# A nanobody against a bacterial DUF134 protein, one side chain at a time

The target is a DUF134 domain-containing protein from bacteria, and the sequence used here may be just one domain of it. The binding site spans two helices and the neighboring strands, forming a hydrophobic patch with charged residues around it.

Target sequence: MTKLQQIPLFQDELEAMRLCDGEELTQDDAGKNMGVSRGTVQRLLAVGRKKMVRALTEGKALIIKNEQ

Starting nanobody: QVQLQESGGGLVQAGGSLRLSCAASEHKSIILAAGWFRQAPGKEREFVAAIIWGTGDTYYADSVKGRFTISRDNAKRTQYLQMSSLKPEDTAVYYCAAVVLLEDDGEYEVKPYWGQGTQVTVSS

Backbone model:
């Protein structure tokens, strides 16, 4: 584990995926929930989902980070 | 704890087909991504296929493109690997994997989970 590079997953990226991929909210509704625009939710989802692919294909660990 | 249960492995002749299944337990968890890896005797574990659970977007190793298809069924929390045009070099133990979001004691965790593996043997 520590020998592999870790992928940082920020809490807003995680929350967007929880709402949209887990609770099946629309991006509009997730945006309302999070206090951000639908376009911000779309960007967070794109980044978060790409990190999921990297974790699987590259065998890297995910580490949840606080937002900056 | 999330548990992944594989099924569908076995012995098949070259050119044949198999479908592997992998079901995820813990219905409160959210599957974010899923995939398959394989390990042949004397070789390192290699990536086979992955799917993004929310979009259905798929990714494949070059060695299996056009022959294997990964899919998922949200209602059953199950991913599938359809293997076709099987070759002896596809012989391996196949491991399912998933990246899962869990809430534990008010905190979210995102962790990969692995199955115990299922043997696929392709004979000439």

All structures and outcomes here are computed, and none comes from an experiment. Residues are numbered sequentially along each chain, not by an antibody scheme.

At the start, all three of the nanobody's binding loops reach the target. In CDR1, Ile30 lies against target Arg18 and Gly22, while Leu32 and Ala33 meet target Met52. CDR2 covers target Arg49 and Val53, and CDR3 spreads over Arg18 and a nonpolar surface that includes target Leu14 and Leu56. The framework adds Phe37 and Phe47. Each mutant below makes one substitution in the best design so far and is compared with it.

## The loops around target Arg18 and Asp21

The Ile30Arg mutant, altered in CDR1, is predicted to associate with the target less readily than the starting design. Isoleucine rests on target Arg18 and Gly22, whereas the arginine cannot be placed with confidence. Repulsion from target Arg18 is plausible, as is the loss of a nonpolar contact, but there is no reliable structure to check either idea. Ile30 stays.

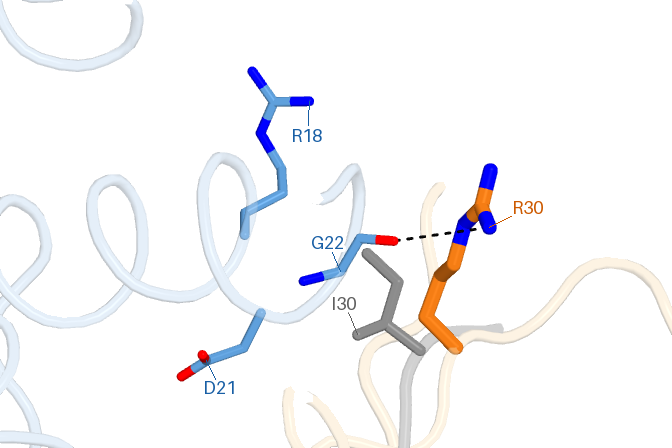
Ile30Arg near target Arg18, Asp21 and Gly22, with the old side chain in gray, the new one in orange and target residues in blue. Dashes in these pictures mark polar contacts in a single prediction; only those that persist from model to model count as bonds in the text.

In CDR3, Tyr108Met appears to leave modeled binding about the same. The tyrosine lies against target Leu14 and Arg18 and hydrogen-bonds to the arginine. Methionine only grazes those two and target Ile64, while binder Ile30 loses its contact with Arg18 and binder Ala33 its contact with Met52. These interactions seem dispensable, but with nothing gained, the tyrosine is kept.

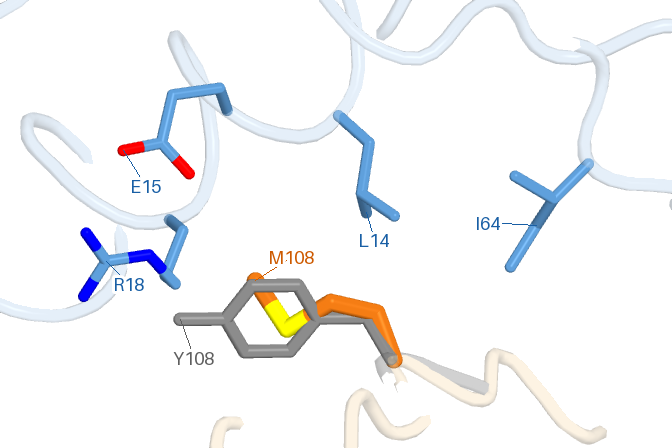
Tyr108Met beside target Leu14, Glu15, Arg18 and Ile64.

Judged against the starting design, Gly54Phe in CDR2 confers no real change in predicted binding. Glycine hardly reaches target Asp21, and the phenyl ring settles against it. Elsewhere, binder Val110 picks up target Met52 and binder Ile30 loses target Arg18. The gains and losses may cancel, and the substitution is not carried forward.

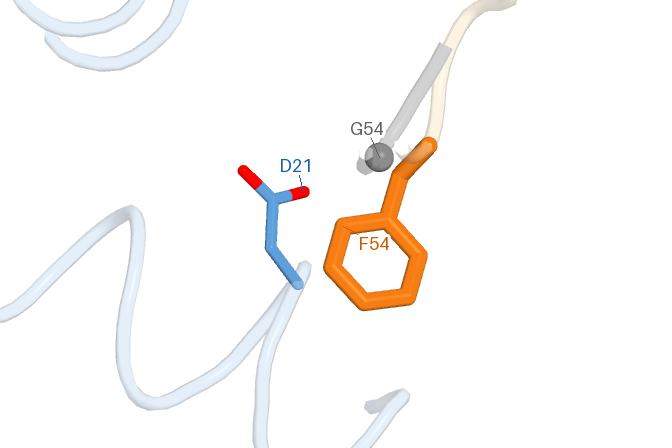
Gly54Phe next to target Asp21.

Next to the starting design, the CDR1 mutant Leu32Phe is predicted to bind far better. Leucine contacts target Met17 and Met52, and phenylalanine keeps both while extending to Leu14 and Arg18. Aromatic rings sit well against methionine, and the larger side chain probably fills this hydrophobic patch more completely. That seems to outweigh the contacts lost between binder Ile30 and target Arg18, and between binder Val110 and target Ile64. This becomes the best design so far.

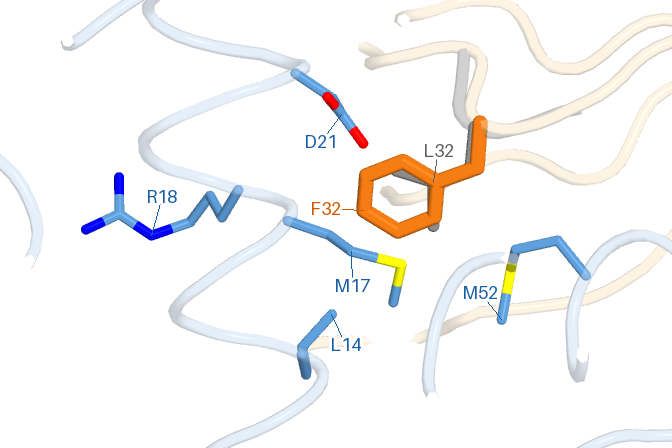
Leu32Phe among target Leu14, Met17, Arg18, Asp21 and Met52.

With Phe32 in place, the Tyr108Glu mutant is expected to associate about as readily as the best design so far. A glutamate could in principle form a salt bridge with target Arg18, but this one only brushes Leu14, Arg18 and Ile64. Giving up the tyrosine's packing and hydrogen bond again seems to cost little. Tyr108 remains.

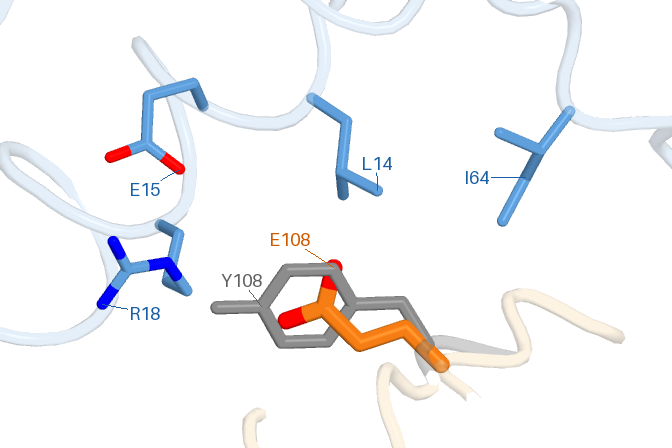
Tyr108Glu with target Leu14, Glu15, Arg18 and Ile64.

## The rim at target Arg49, Gly22 and Asp21

The next substitution modeled is Thr55Gln in CDR2, and it appears to leave binding essentially unaffected. Threonine and glutamine both lean on target Arg49. One neutral polar side chain apparently stands in for the other, with the extra length finding no new partner, so the design keeps Thr55.

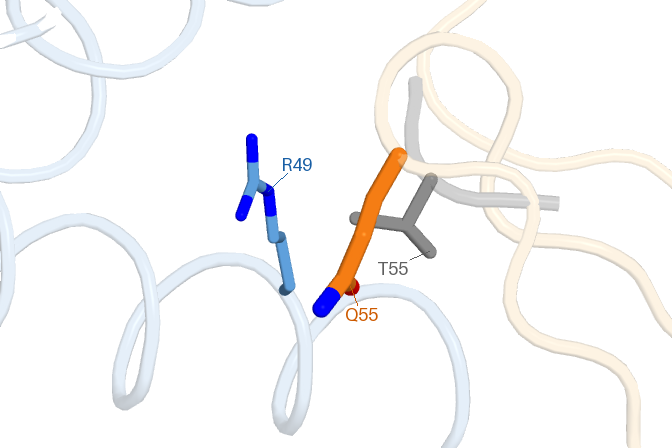
Thr55Gln alongside target Arg49.

Back in CDR1, Ile30Glu sharply diminishes predicted binding relative to the best design so far. Both side chains sit against target Gly22, so the contacts alone do not explain the drop. A charged group may be costly to shield from water here, and nearby target Asp21 could repel it. The substitution is dropped.

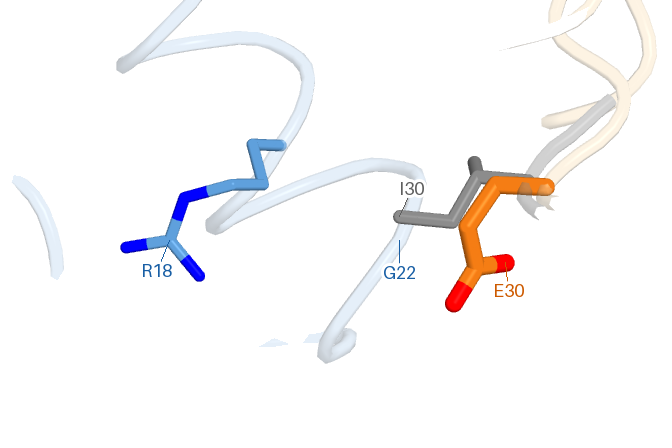
Ile30Glu near target Arg18 and Gly22.

The CDR2 mutant Gly54Ala is computed to bind better than the best design so far. The added methyl group turns a glancing approach to target Asp21 into a packing contact, although binder Phe32 loses target Arg18. Phenylalanine also reached Asp21 without benefit, so that contact is unlikely to be the whole story. Alanine may fit more snugly or steady the loop without adding bulk, though the two were tried in different backgrounds. Ala54 is carried forward with Phe32.

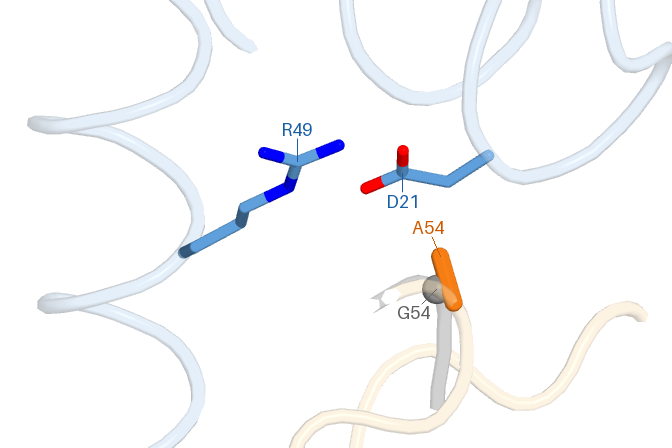
Gly54Ala with target Asp21 and Arg49.

One position along, the Thr55Tyr mutant is predicted to associate far less readily than this updated design. Threonine makes only light contact with target Arg49 in this comparison, while tyrosine lies against it and adds a hydrogen bond. Those richer contacts do not account for the result. Perhaps the rigid ring is harder to accommodate than threonine or a flexible glutamine. Thr55 stays.

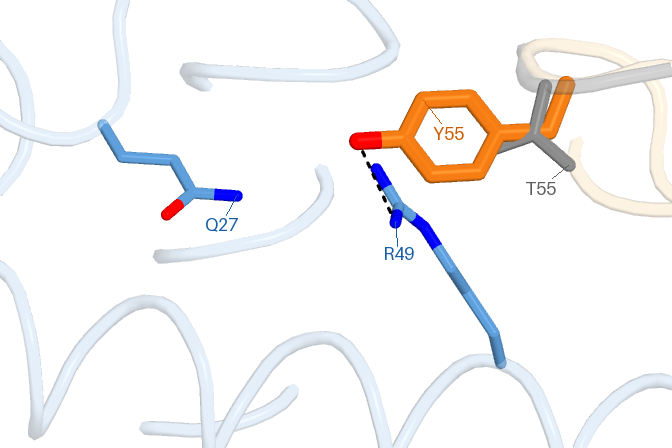
Thr55Tyr beside target Gln27 and Arg49.

## CDR1 and the helix from target Leu14 to Gly22

Phe32Met appears to impair modeled binding severely. In the best design so far, the ring touches target Leu14, Met17, Asp21 and Met52. Methionine reaches only Met17 and Met52, just as the original leucine did, and binder Tyr108 also loses target Leu14. Both nonaromatic residues fall well short, suggesting that this site needs the ring's breadth as well as its hydrophobicity. Phe32 is retained.

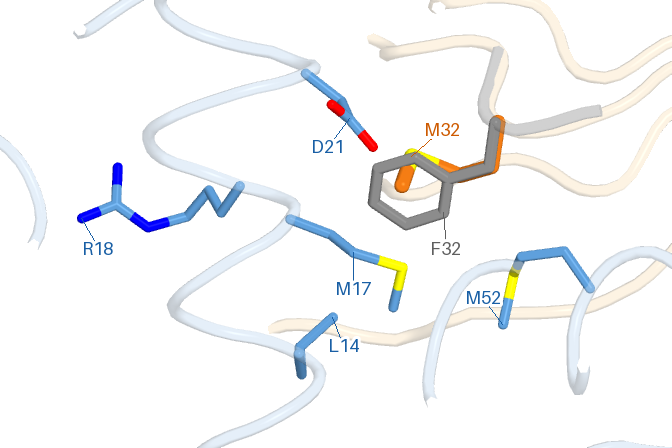
Phe32Met among target Leu14, Met17, Arg18, Asp21 and Met52.

Tried now with Ala54 present, Ile30Glu confers weaker predicted binding than the best design so far. Glutamate keeps the isoleucine's contact with target Gly22, but binder Leu101 comes away from target Leu14. Since arginine also did poorly here, the simplest inference is that position 30 prefers a nonpolar side chain to a charge of either sign. The isoleucine is kept.

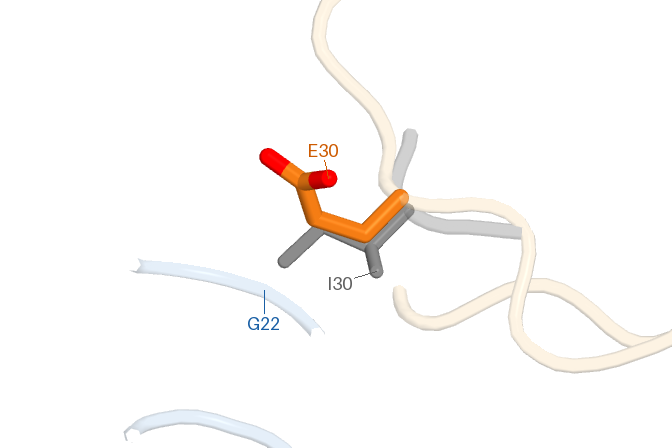
Ile30Glu next to target Gly22.

## Along CDR3

Next to the best design so far, the Leu101Phe mutant is expected to bind about equally well. Leucine and phenylalanine both rest on target Leu14 and Arg18. Unlike the same swap at position 32, this one reaches no additional target residues, which may be why it brings no gain. Leu101 remains.

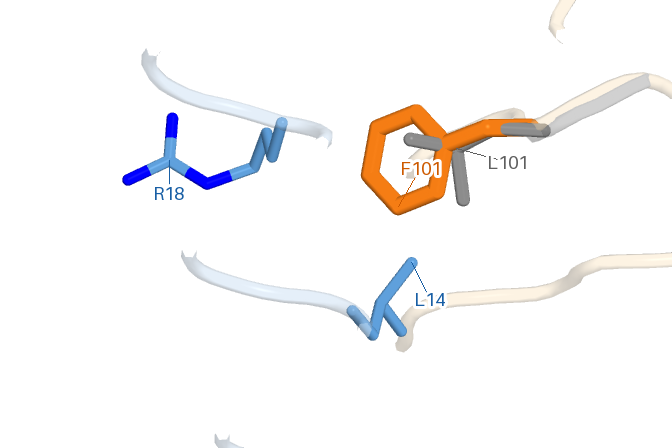
Leu101Phe with target Leu14 and Arg18.

The Pro112Thr mutant, near the end of the loop, is predicted to associate more readily than the best design so far. Proline skims target Lys60, threonine skims target Leu56 instead, and binder Val99 and Val110 both lose their packing against target Met52. Nothing in these contacts explains an improvement. Removing proline's backbone constraint might let the loop settle more comfortably. Thr112 joins Phe32 and Ala54.

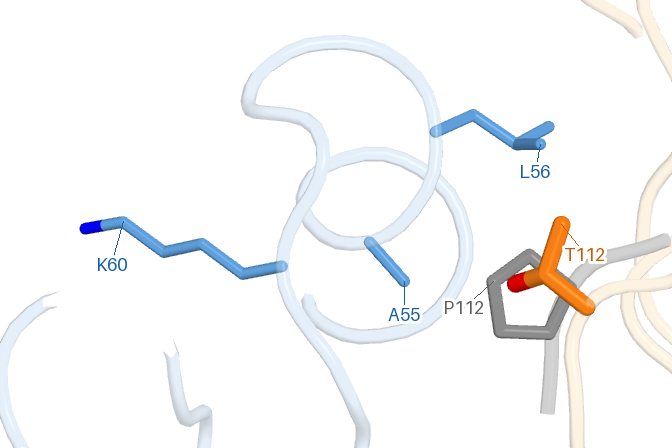
Pro112Thr near target Ala55, Leu56 and Lys60.

Modeled on that new background, Tyr108Leu appears to leave binding much as it was. Leucine preserves the contact with target Leu14 but gives up both the packing and the hydrogen bond to Arg18. Methionine, glutamate and leucine have all proved roughly neutral here, so the position seems tolerant despite the tyrosine's close contacts. Tyr108 is left in place.

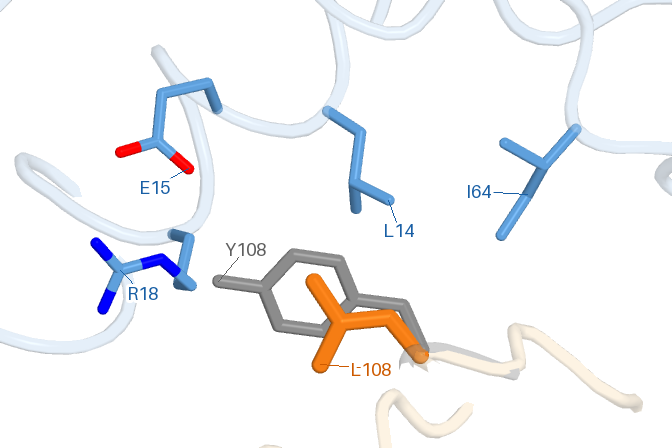
Tyr108Leu alongside target Leu14, Glu15, Arg18 and Ile64.

Judged against the best design so far, the charge reversal Glu103Arg confers no appreciable change in computed binding. Neither side chain makes lasting contact with the target. Binder Tyr108 loses its hydrogen bond to target Arg18, a further hint that this bond contributes little. The design keeps Glu103.

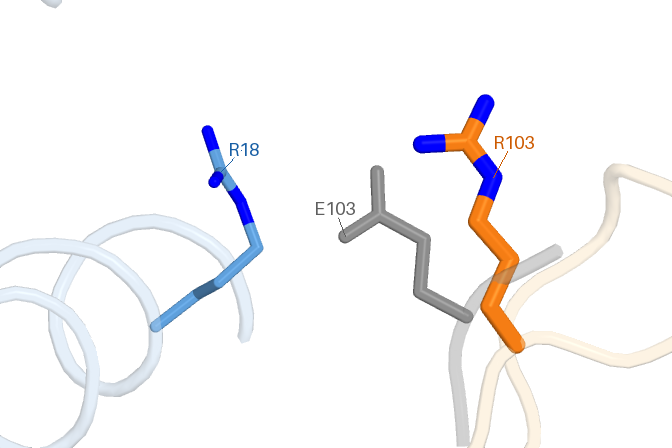
Glu103Arg shown with target Arg18.

## The surface facing target Leu56

Gly35Pro, at the end of CDR1, is predicted to make binding far worse than in the best design so far. Glycine scarcely meets target Leu56, and proline presses against it. However, binder Phe37 loses that same leucine, and binder Ile52 and Thr55 both lose target Arg49. Proline restricts the backbone and lacks an amide hydrogen, so it may distort the strand that supports these neighbors. Gly35 stays.

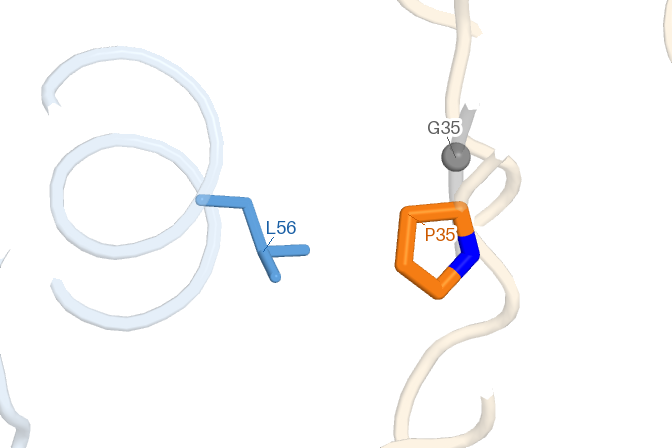
Gly35Pro beside target Leu56.

## The whole interface

The best design overall carries Leu32Phe, Gly54Ala and Pro112Thr. It is predicted to bind far better than the starting nanobody, and its interface is modeled with confidence.

Final sequence: QVQLQESGGGLVQAGGSLRLSCAASEHKSIIFAAGWFRQAPGKEREFVAAIIWATGDTYYADSVKGRFTISRDNAKRTQYLQMSSLKPEDTAVYYCAAVVLLEDDGEYEVKTYWGQGTQVTVSS

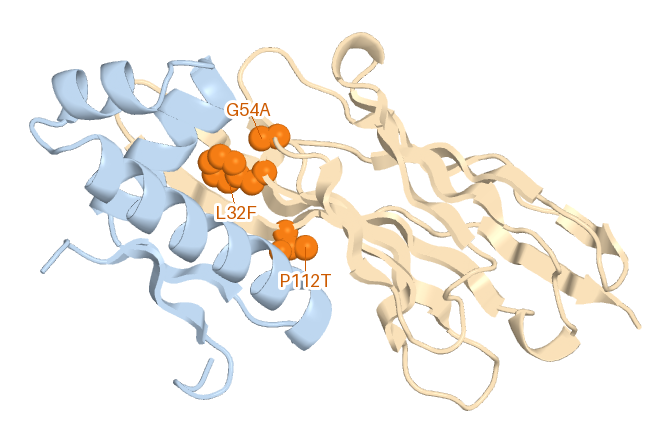
The final complex, with the target in pale blue, the nanobody in pale orange and the side chains that differ from the start as orange spheres.

What the predictions favor most is an aromatic ring at binder position 32, spanning target Leu14, Met17, Asp21 and Met52. They also favor a nonpolar residue at 30 against target Gly22, a small alanine at 54 against Asp21, and threonine over proline at 112. Position 55, by target Arg49, accepts a neutral polar side chain of modest bulk, and position 101 takes either leucine or phenylalanine. Positions 103 and 108 tolerate every replacement tried.

Hydrophobic and aromatic side chains supply the rest of the modeled interface. Binder Ala33 meets target Met52, Phe37 and Val99 cover target Leu56, and Phe47 rests on target Thr57. Binder Ile52 and Tyr59 meet target Val53, while Val110 lies against target Leu9, Leu14 and Leu62. None of these binder positions was varied, so their individual importance is untested.

The predictions argue against a charge at 30, a slimmer side chain at 32, a bulky tyrosine at 55 and a proline at 35. The last two each make a new contact yet sharply weaken predicted binding, so an added contact is worth pursuing only when the surrounding interface can accommodate it.